# Tuning a minibinder against a peptidase C39 domain-containing protein

The target is a bacterial peptidase C39 domain-containing protein, and the sequence here may cover just one domain.

Target sequence: MRRYSNVPQTSLPVSLQISGISLFRQTQPADCLAACTAMVLGYLGRSFPYADLLTLLGIGPYGAPRRNVLRLTVLDLHVNYGESTPDILSAYLKRRQPIIVFVDTGELPYWSESTNHAVVVAGLDDEAVLLYDPAFDSPQVAPREDFELAWLECDNMCALITK

Starting 90-residue minibinder: MLEGMSEEERRAYLERMLDEALRPVRAELRELAGLPPESPEIVELRARSWAAIAAAAGELGFTDDEVRDGKVLFLLRFKEARAEVDAAAQ

This is the structural model for those sequences.
């Protein structure tokens, strides 16, 4: 059980974070991966029409396989898709690189439902994680323990996209 | 029932509960071999199995912190079990 899962959702300090990500709200219930991709590509200066991202990633009514993120290599991007650790996330954040992670929202205190989901990690320290969640209108902060459980529910899978 | 147990003994007891619960789970996972990990059938099996363990641990008097640590271990063992049955189905 997390220590402060019921703490009001005021800003928690997140000492290691990156700036410059523009939040992109998902347009349908199951296109969270495409929305996360749009956020990362915008950050990289490689914005693409959203409809083209939906087609490329194969987003249907129930989403797409996570591994379809590898299709971004056809856009001359490097994609590292697989399991990771919090230390690896921290290392990429120190390099100013946001990371797409897959989570079970039932472990995240700002969610009221449990579903498989994708979010962008933009900050991490010992206490908290800064998440750009495409289901919400603003960045979210989750306690680190809650994030780690949510991420472990989805096998600690992540996608790193670089130029 | 947990009164008088050391922290190590309580952890060992919870681990035995996890092992016992996962035995029938492996049989269900074999019927689901090859499905993506995000499939509703796998998500439901994991959630139901953990809910039963968490309820039993609460009745026995495990602390919230002990239950949370047990969930981490459960998720790791569930992932291992799924990987084993998927490999065997190849």
């Amino acid at each position: 059980m997390r220590r402060y899962s019921n703490v009001p959702q005021t800003s928690l300090p997140v000492s290691l974070q990156i700036s410059g990500i523009s939040l992109f709200r998902q347009t349908q219930p199951a296109d969270c991966l495409a929305a996360c991709t749009a956020m990362v590509l915008g950050y990289l200066g490689r914005s693409f029409p959203y409809a083209d991202l939906l087609t490329l990633l194969g987003i249907g009514p129930y989403g797409a396989p996570r591994r379809n993120v590898l299709r971004l290599t056809v856009l001359d991007l490097h994609v590292n898709y697989g399991e990771s650790t919090p230390d690896i996330l921290s290392a990429y954040l120190k390099r100013r690189q946001p990371i797409i992670v897959f989570v079970d929202t039932g472990e995240l205190p700002y969610w009221s439902e449990s579903t498989n989901h994708a979010v962008v990690v933009a900050g991490l320290d010992d206490e908290a994680v800064l998440l750009y969640d495409p289901a919400f209108d603003s960045p979210q902060v989750a306690p680190r323990e809650d994030f780690e459980l949510a991420w472990l529910e989805c096998d600690n899978m992540c996608a790193l996209i670089t130029k | 029932m947990l009164e008088g147990m050391s922290e190590e003994e309580r952890r060992a007891y919870l681990e035995r509960m996890l092992d016992e619960a996962l035995r029938p789970v492996r049989a269900e996972l074999r019927e689901l071999a090859g499905l993506p990990p995000e499939s509703p059938e796998i998500v439901e099996l994991r959630a139901r199995s953990w809910a039963a363990i968490a309820a039993a641990a609460g009745e026995l008097g495990f602390t919230d912190d002990e239950v949370r640590d047990g969930k981490v271990l459960f998720l790791l063992r569930f992932k291992e079990a799924r990987a084993e049955v998927d490999a065997a189905a190849q």

The site spans helices, strands and loops. It combines acidic target residues, including E83, E107, E145, E153 and D155, with the hydrophobic L149 and L152 and the basic R66 and R67. Every structure and binding effect described here is predicted by computation, not measured.

Each mutant makes one binder edit to the best design so far, the incumbent, and is compared with it.

## 1. R68L

What happens when R68, in the binder's third helix, becomes leucine?

The calculation strongly disfavors the mutant. R68 forms a salt bridge with target E145, which leucine cannot do, and the mutant has no reliably predicted placement. The lost charge is a plausible cause. The starting design stays.

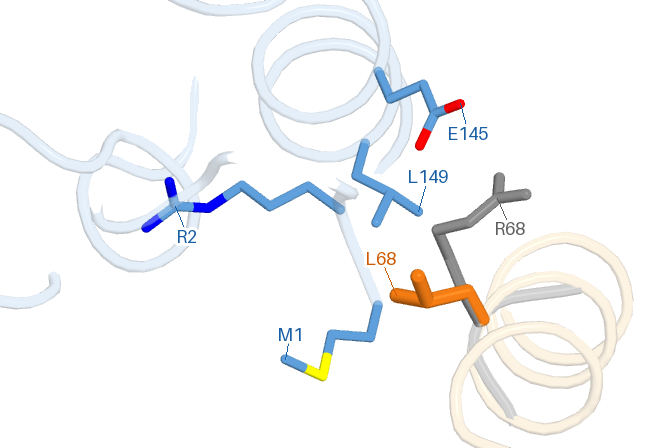
R68L overlaid on the earlier design's pose near target M1, R2, E145 and L149, with the old side chain gray, the new one orange and target residues blue. Only one of the repeated predictions is pictured each time, with dashes for its possible hydrogen bonds; the description keeps to bonds found in a majority of the models.

## 2. K71Y

How does tyrosine fare in place of K71, in the same helix?

The modelled interaction gets much weaker. The lysine pairs with target E107 and E153 and rests against L149. With tyrosine, the binder cannot be placed with confidence, probably because a neutral ring cannot balance those acids.

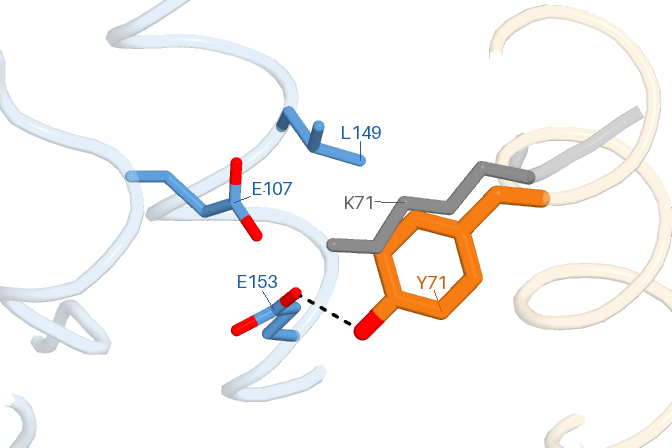
K71Y beside target E107, L149 and E153.

## 3. P36E

What does glutamate do in place of P36, in a binder loop?

The calculation favors it. Proline has no consistent partner, whereas glutamate lies against target R67 and forms a salt bridge with it. This new charge pair likely explains the gain, and P36E is carried forward.

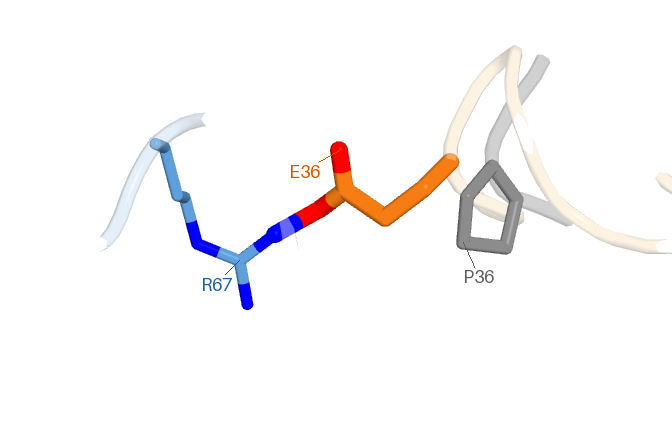
P36E beside target R67.

## 4. E38D

What follows from shortening the binder's loop residue E38 to aspartate?

The modelled interaction gets stronger, and E38D joins the incumbent. Both acids touch target R66 and hydrogen-bond to its backbone, so the differences lie elsewhere. Binder P37 now meets target D155, binder R46 moves its salt bridge from target E153 to D155, and binder R68 loses its bridge to target E145 while gaining contact with L149. A side chain one carbon shorter may let the whole binder settle differently.

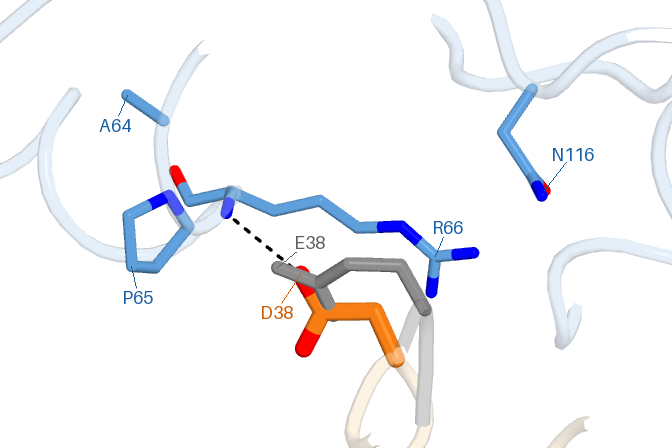
E38D with target A64, P65, R66 and N116.

## 5. P37R

How does arginine compare with the binder's loop proline P37?

It is disfavored by the calculation. Proline touches target D155, while arginine also reaches M157 and forms a salt bridge with E83. Binder K79 loses its hydrogen bond to target N156. The contacts do not clearly explain the result, though proline's rigidity may matter to the loop.

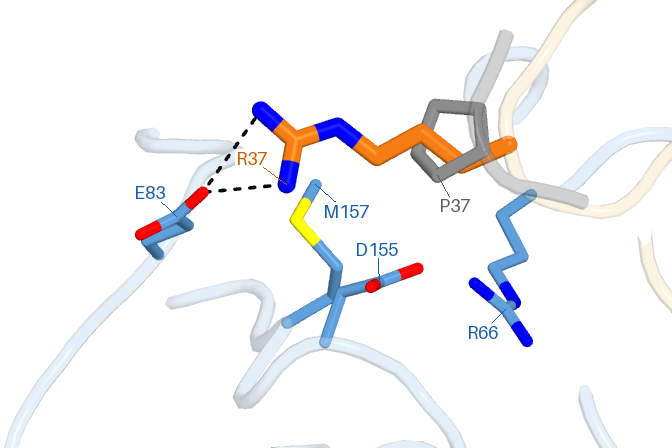
P37R among target R66, E83, D155 and M157.

## 6. K79Q

What if K79, in the binder's third helix, becomes glutamine?

The modelled interaction weakens sharply. Lysine forms a salt bridge with target E83, lies against D155 and hydrogen-bonds to N156. Glutamine still touches E83 and hydrogen-bonds to the D155 backbone, but carries no charge. Binder R82 picks up a bridge to E83 without rescuing the mutant, suggesting that the charge is needed at position 79 itself.

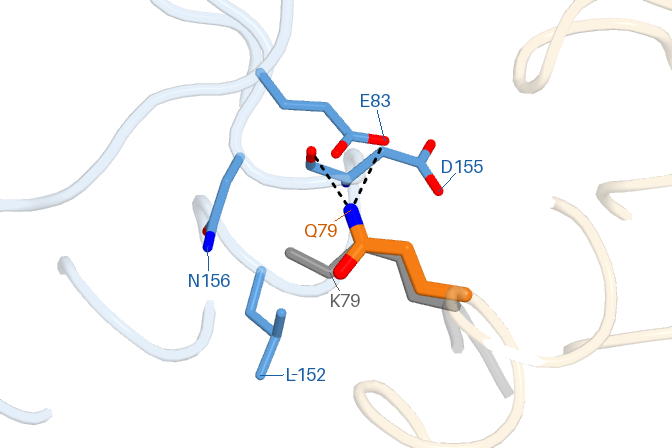
K79Q with target E83, L152, D155 and N156.

## 7. E36L

What is the effect of leucine in place of the binder's E36?

The mutant is heavily disfavored by the calculation. Leucine cannot keep the salt bridge to target R67, and no dependable arrangement of the complex emerges. Since the original proline also lacks that bridge, leucine may carry a further cost, perhaps in loop shape.

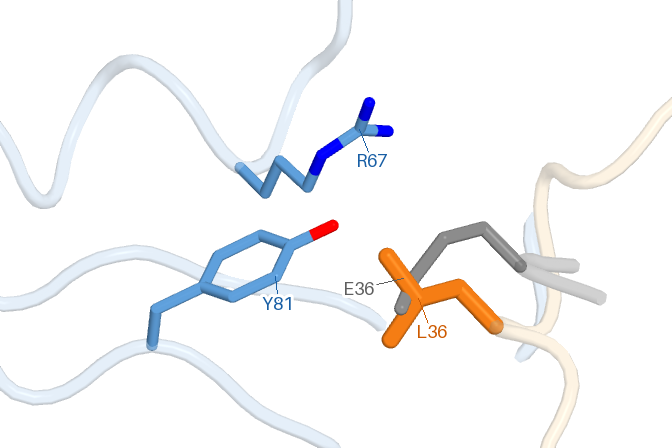
E36L near target R67 and Y81.

## 8. D38Y

How does the binder respond when D38 becomes tyrosine?

Its modelled interaction becomes far weaker. Tyrosine hydrogen-bonds to target R66, D155 and the C154 backbone, but gives up aspartate's bond to the R66 backbone. Binder E36 no longer nestles against target R67, and binder P37 and R46 lose their links to target D155, although the earlier bridges to target E153 and E145 return. The large ring appears to undo the fit that aspartate allows.

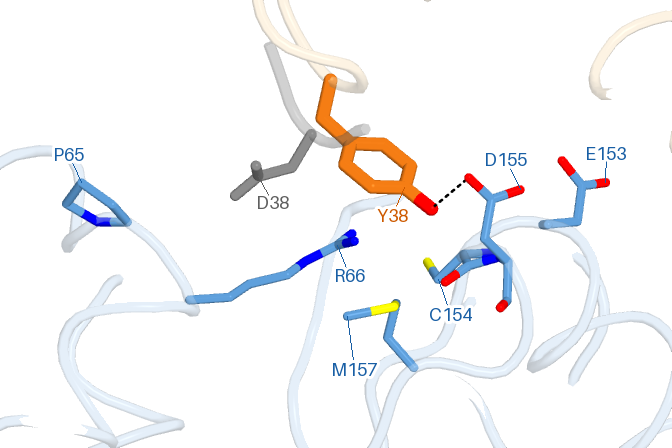
D38Y among target P65, R66, E153, C154, D155 and M157.

## 9. R46K

What comes of swapping R46, in the binder's second helix, for lysine?

The calculation favors the swap, and the incumbent now carries P36E/E38D/R46K. Lysine keeps both the hydrogen bond to the target's E153 backbone and the salt bridge with D155. The only contact that changes is binder K79's hydrogen bond to target N156, which disappears, so the contacts leave this gain unexplained.

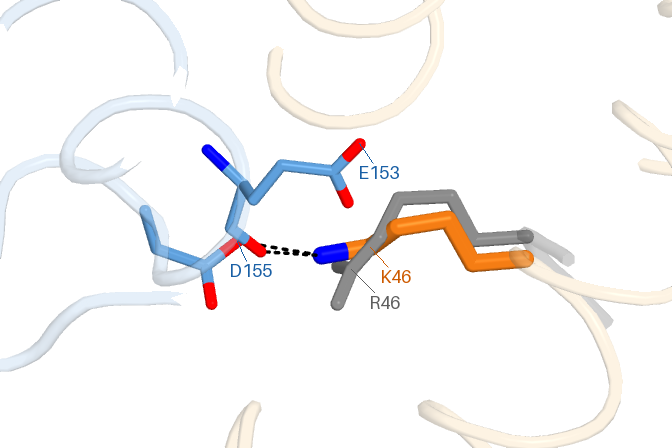
R46K beside target E153 and D155.

## 10. K71T

How does threonine perform in place of the binder's K71?

The modelled interaction is greatly weakened. The salt bridges to target E107 and E153 give way to a glancing contact with E153, and binder R68 comes off target L149. With tyrosine also faring poorly, the position seems to need a long, positively charged side chain.

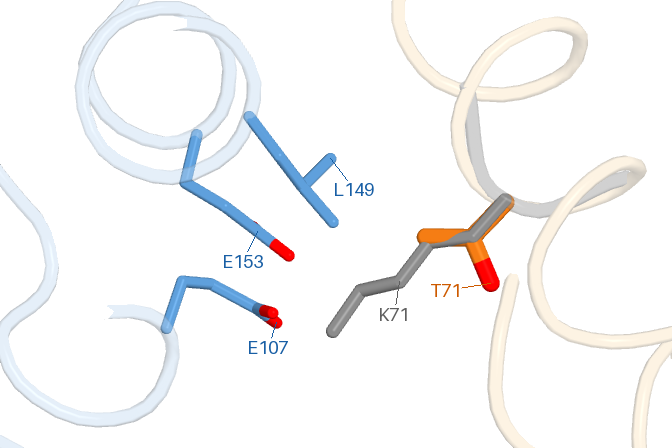
K71T with target E107, L149 and E153.

## 11. D38Q

What happens with glutamine in place of the binder's D38?

The calculation disfavors it by a wide margin. Glutamine stays against target R66 but misses the backbone hydrogen bond. Binder K71 gains contact with target L149, yet binder E36 loses its packing against target R67, and binder P37 and K46 lose their links to target D155. A longer, neutral side chain apparently seats the loop less well.

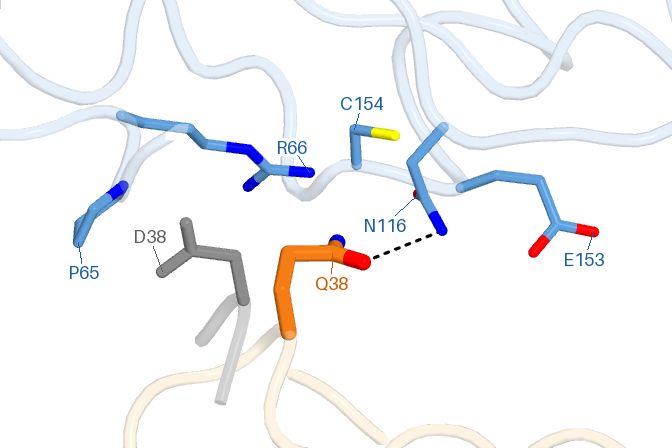
D38Q near target P65, R66, N116, E153 and C154.

## 12. D38L

And what if the binder's D38 becomes leucine?

The modelled interaction gets weaker. Leucine lies against target R66, F102, C154 and M157, while binder E36 and R82 gain polar contacts with target Y81 and E83, respectively. These additions seem not to repay the loss of the R66 backbone bond and of binder P37's contact with target D155.

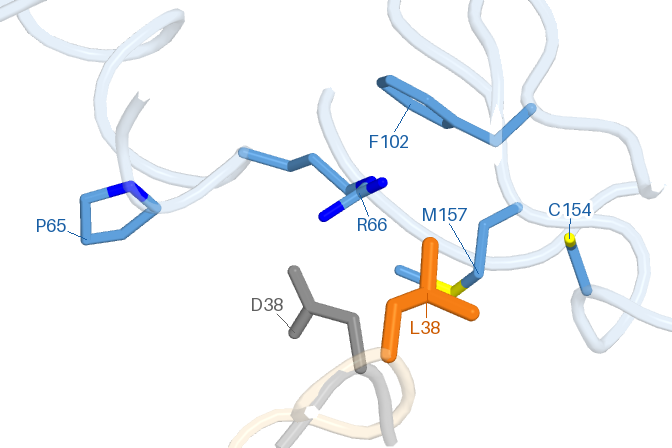
D38L among target P65, R66, F102, C154 and M157.

## 13. R68L

How does R68L fare on the current incumbent?

It is again strongly disfavored by the calculation. Binder R68 now pairs with target D146 and rests on L149, whereas leucine only grazes L149. Arginine's acidic partner has changed, but its charge and reach appear to matter in both settings.

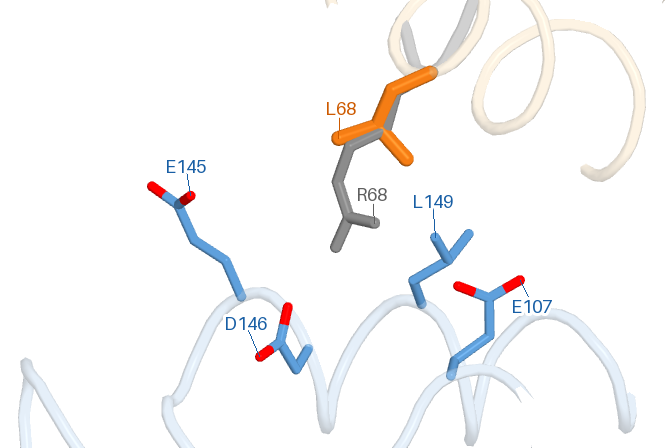
R68L with target E107, E145, D146 and L149.

## 14. R68M

What does methionine do at the same binder position?

It weakens the modelled interaction. Although long and flexible like arginine, methionine cannot form the salt bridge to target D146 and scarcely meets L149. Length alone seems insufficient.

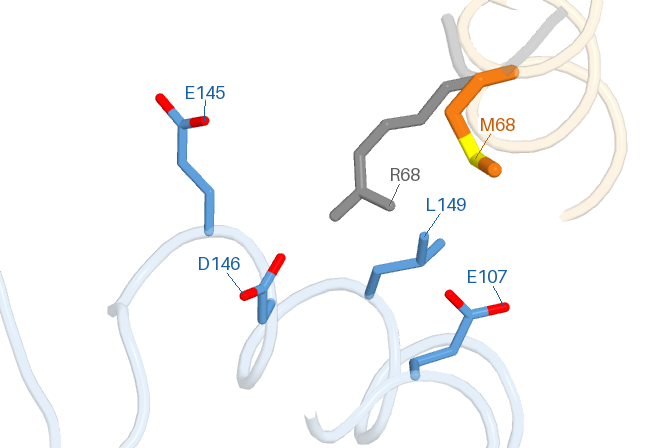
R68M with target E107, E145, D146 and L149.

## 15. D38G

What results from replacing the binder's D38 with glycine?

The mutant's modelled interaction is much weaker. Glycine only brushes target R66, and the backbone hydrogen bond is gone, though binder E36 gains a bond to target Y81. Removing the side chain probably costs the loop an anchor and leaves it more flexible.

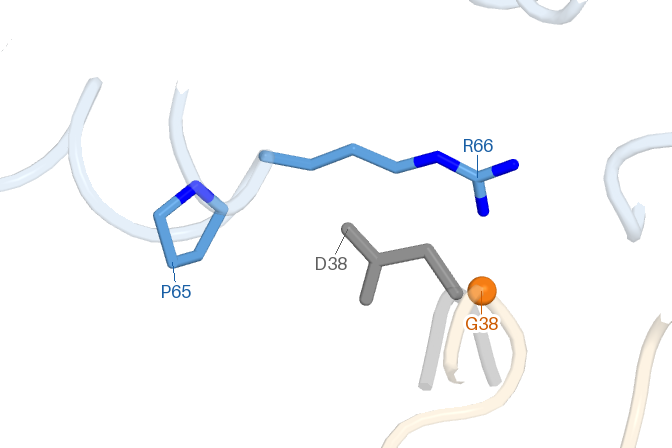
D38G beside target P65 and R66.

## 16. R68D

What if the charge of binder R68 is reversed with aspartate?

The calculation disfavors the reversal. The links to target D146 and L149 vanish, and aspartate finds no lasting partner, as might be expected for an acid facing an acidic patch. The contacts do not explain why it costs less than leucine.

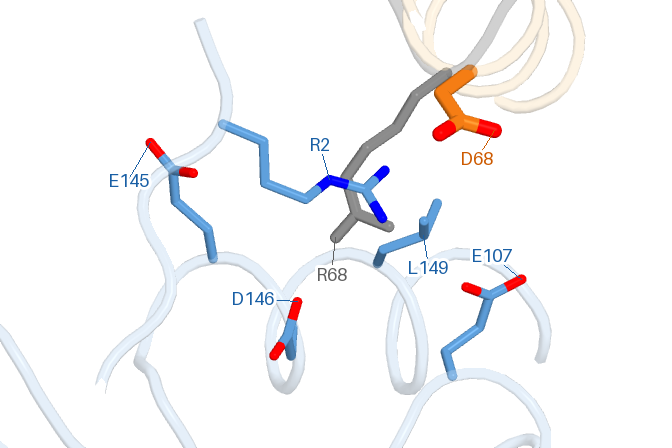
R68D near target R2, E107, E145, D146 and L149.

## 17. P37I

How does isoleucine compare with the binder's P37?

The modelled interaction weakens, and the incumbent stays. Both residues lie against target D155, so the contacts offer no explanation. As with arginine here, losing proline's restraint on the backbone is a possible cause.

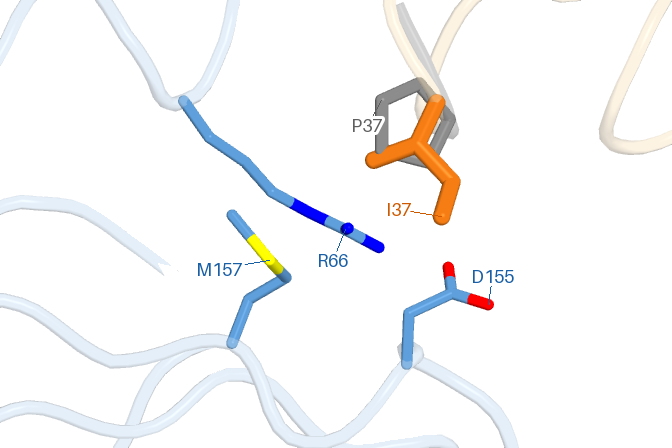
P37I with target R66, D155 and M157.

## What this target wants from a binder

The best design carries P36E/E38D/R46K. The calculation strongly favors it over the start and predicts its interface with confidence.

Final sequence: MLEGMSEEERRAYLERMLDEALRPVRAELRELAGLEPDSPEIVELKARSWAAIAAAAGELGFTDDEVRDGKVLFLLRFKEARAEVDAAAQ

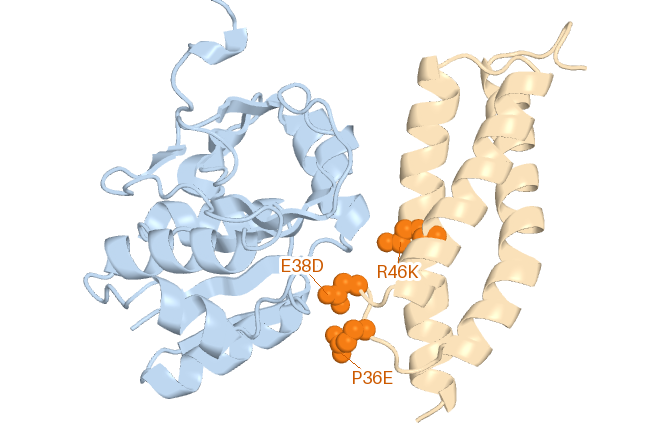
The whole final complex, with the target pale blue, the binder pale orange and the side chains changed by P36E/E38D/R46K as orange spheres.

The predictions favor positive side chains on the binder's helices, facing the target's acids: K46 with target D155, R68 with D146, K71 with E107 and E153, and K79 with E83. Lysine is preferred to arginine at 46, and every tested removal of positive charge at 68, 71 or 79 is disfavored. Binder L75 and L76 supply hydrophobic contact with target L152, though neither is tested by an edit.

In the binder's loop, the predictions favor glutamate at 36 to pair with target R67, proline at 37 against target D155, and a short aspartate at 38 to hydrogen-bond to the target's R66 backbone. They argue against leucine at 36, glycine or longer side chains at 38, and adding bulk just to gain contacts: P37R, D38Y and D38L each reach more of the target, yet all weaken the modelled interaction.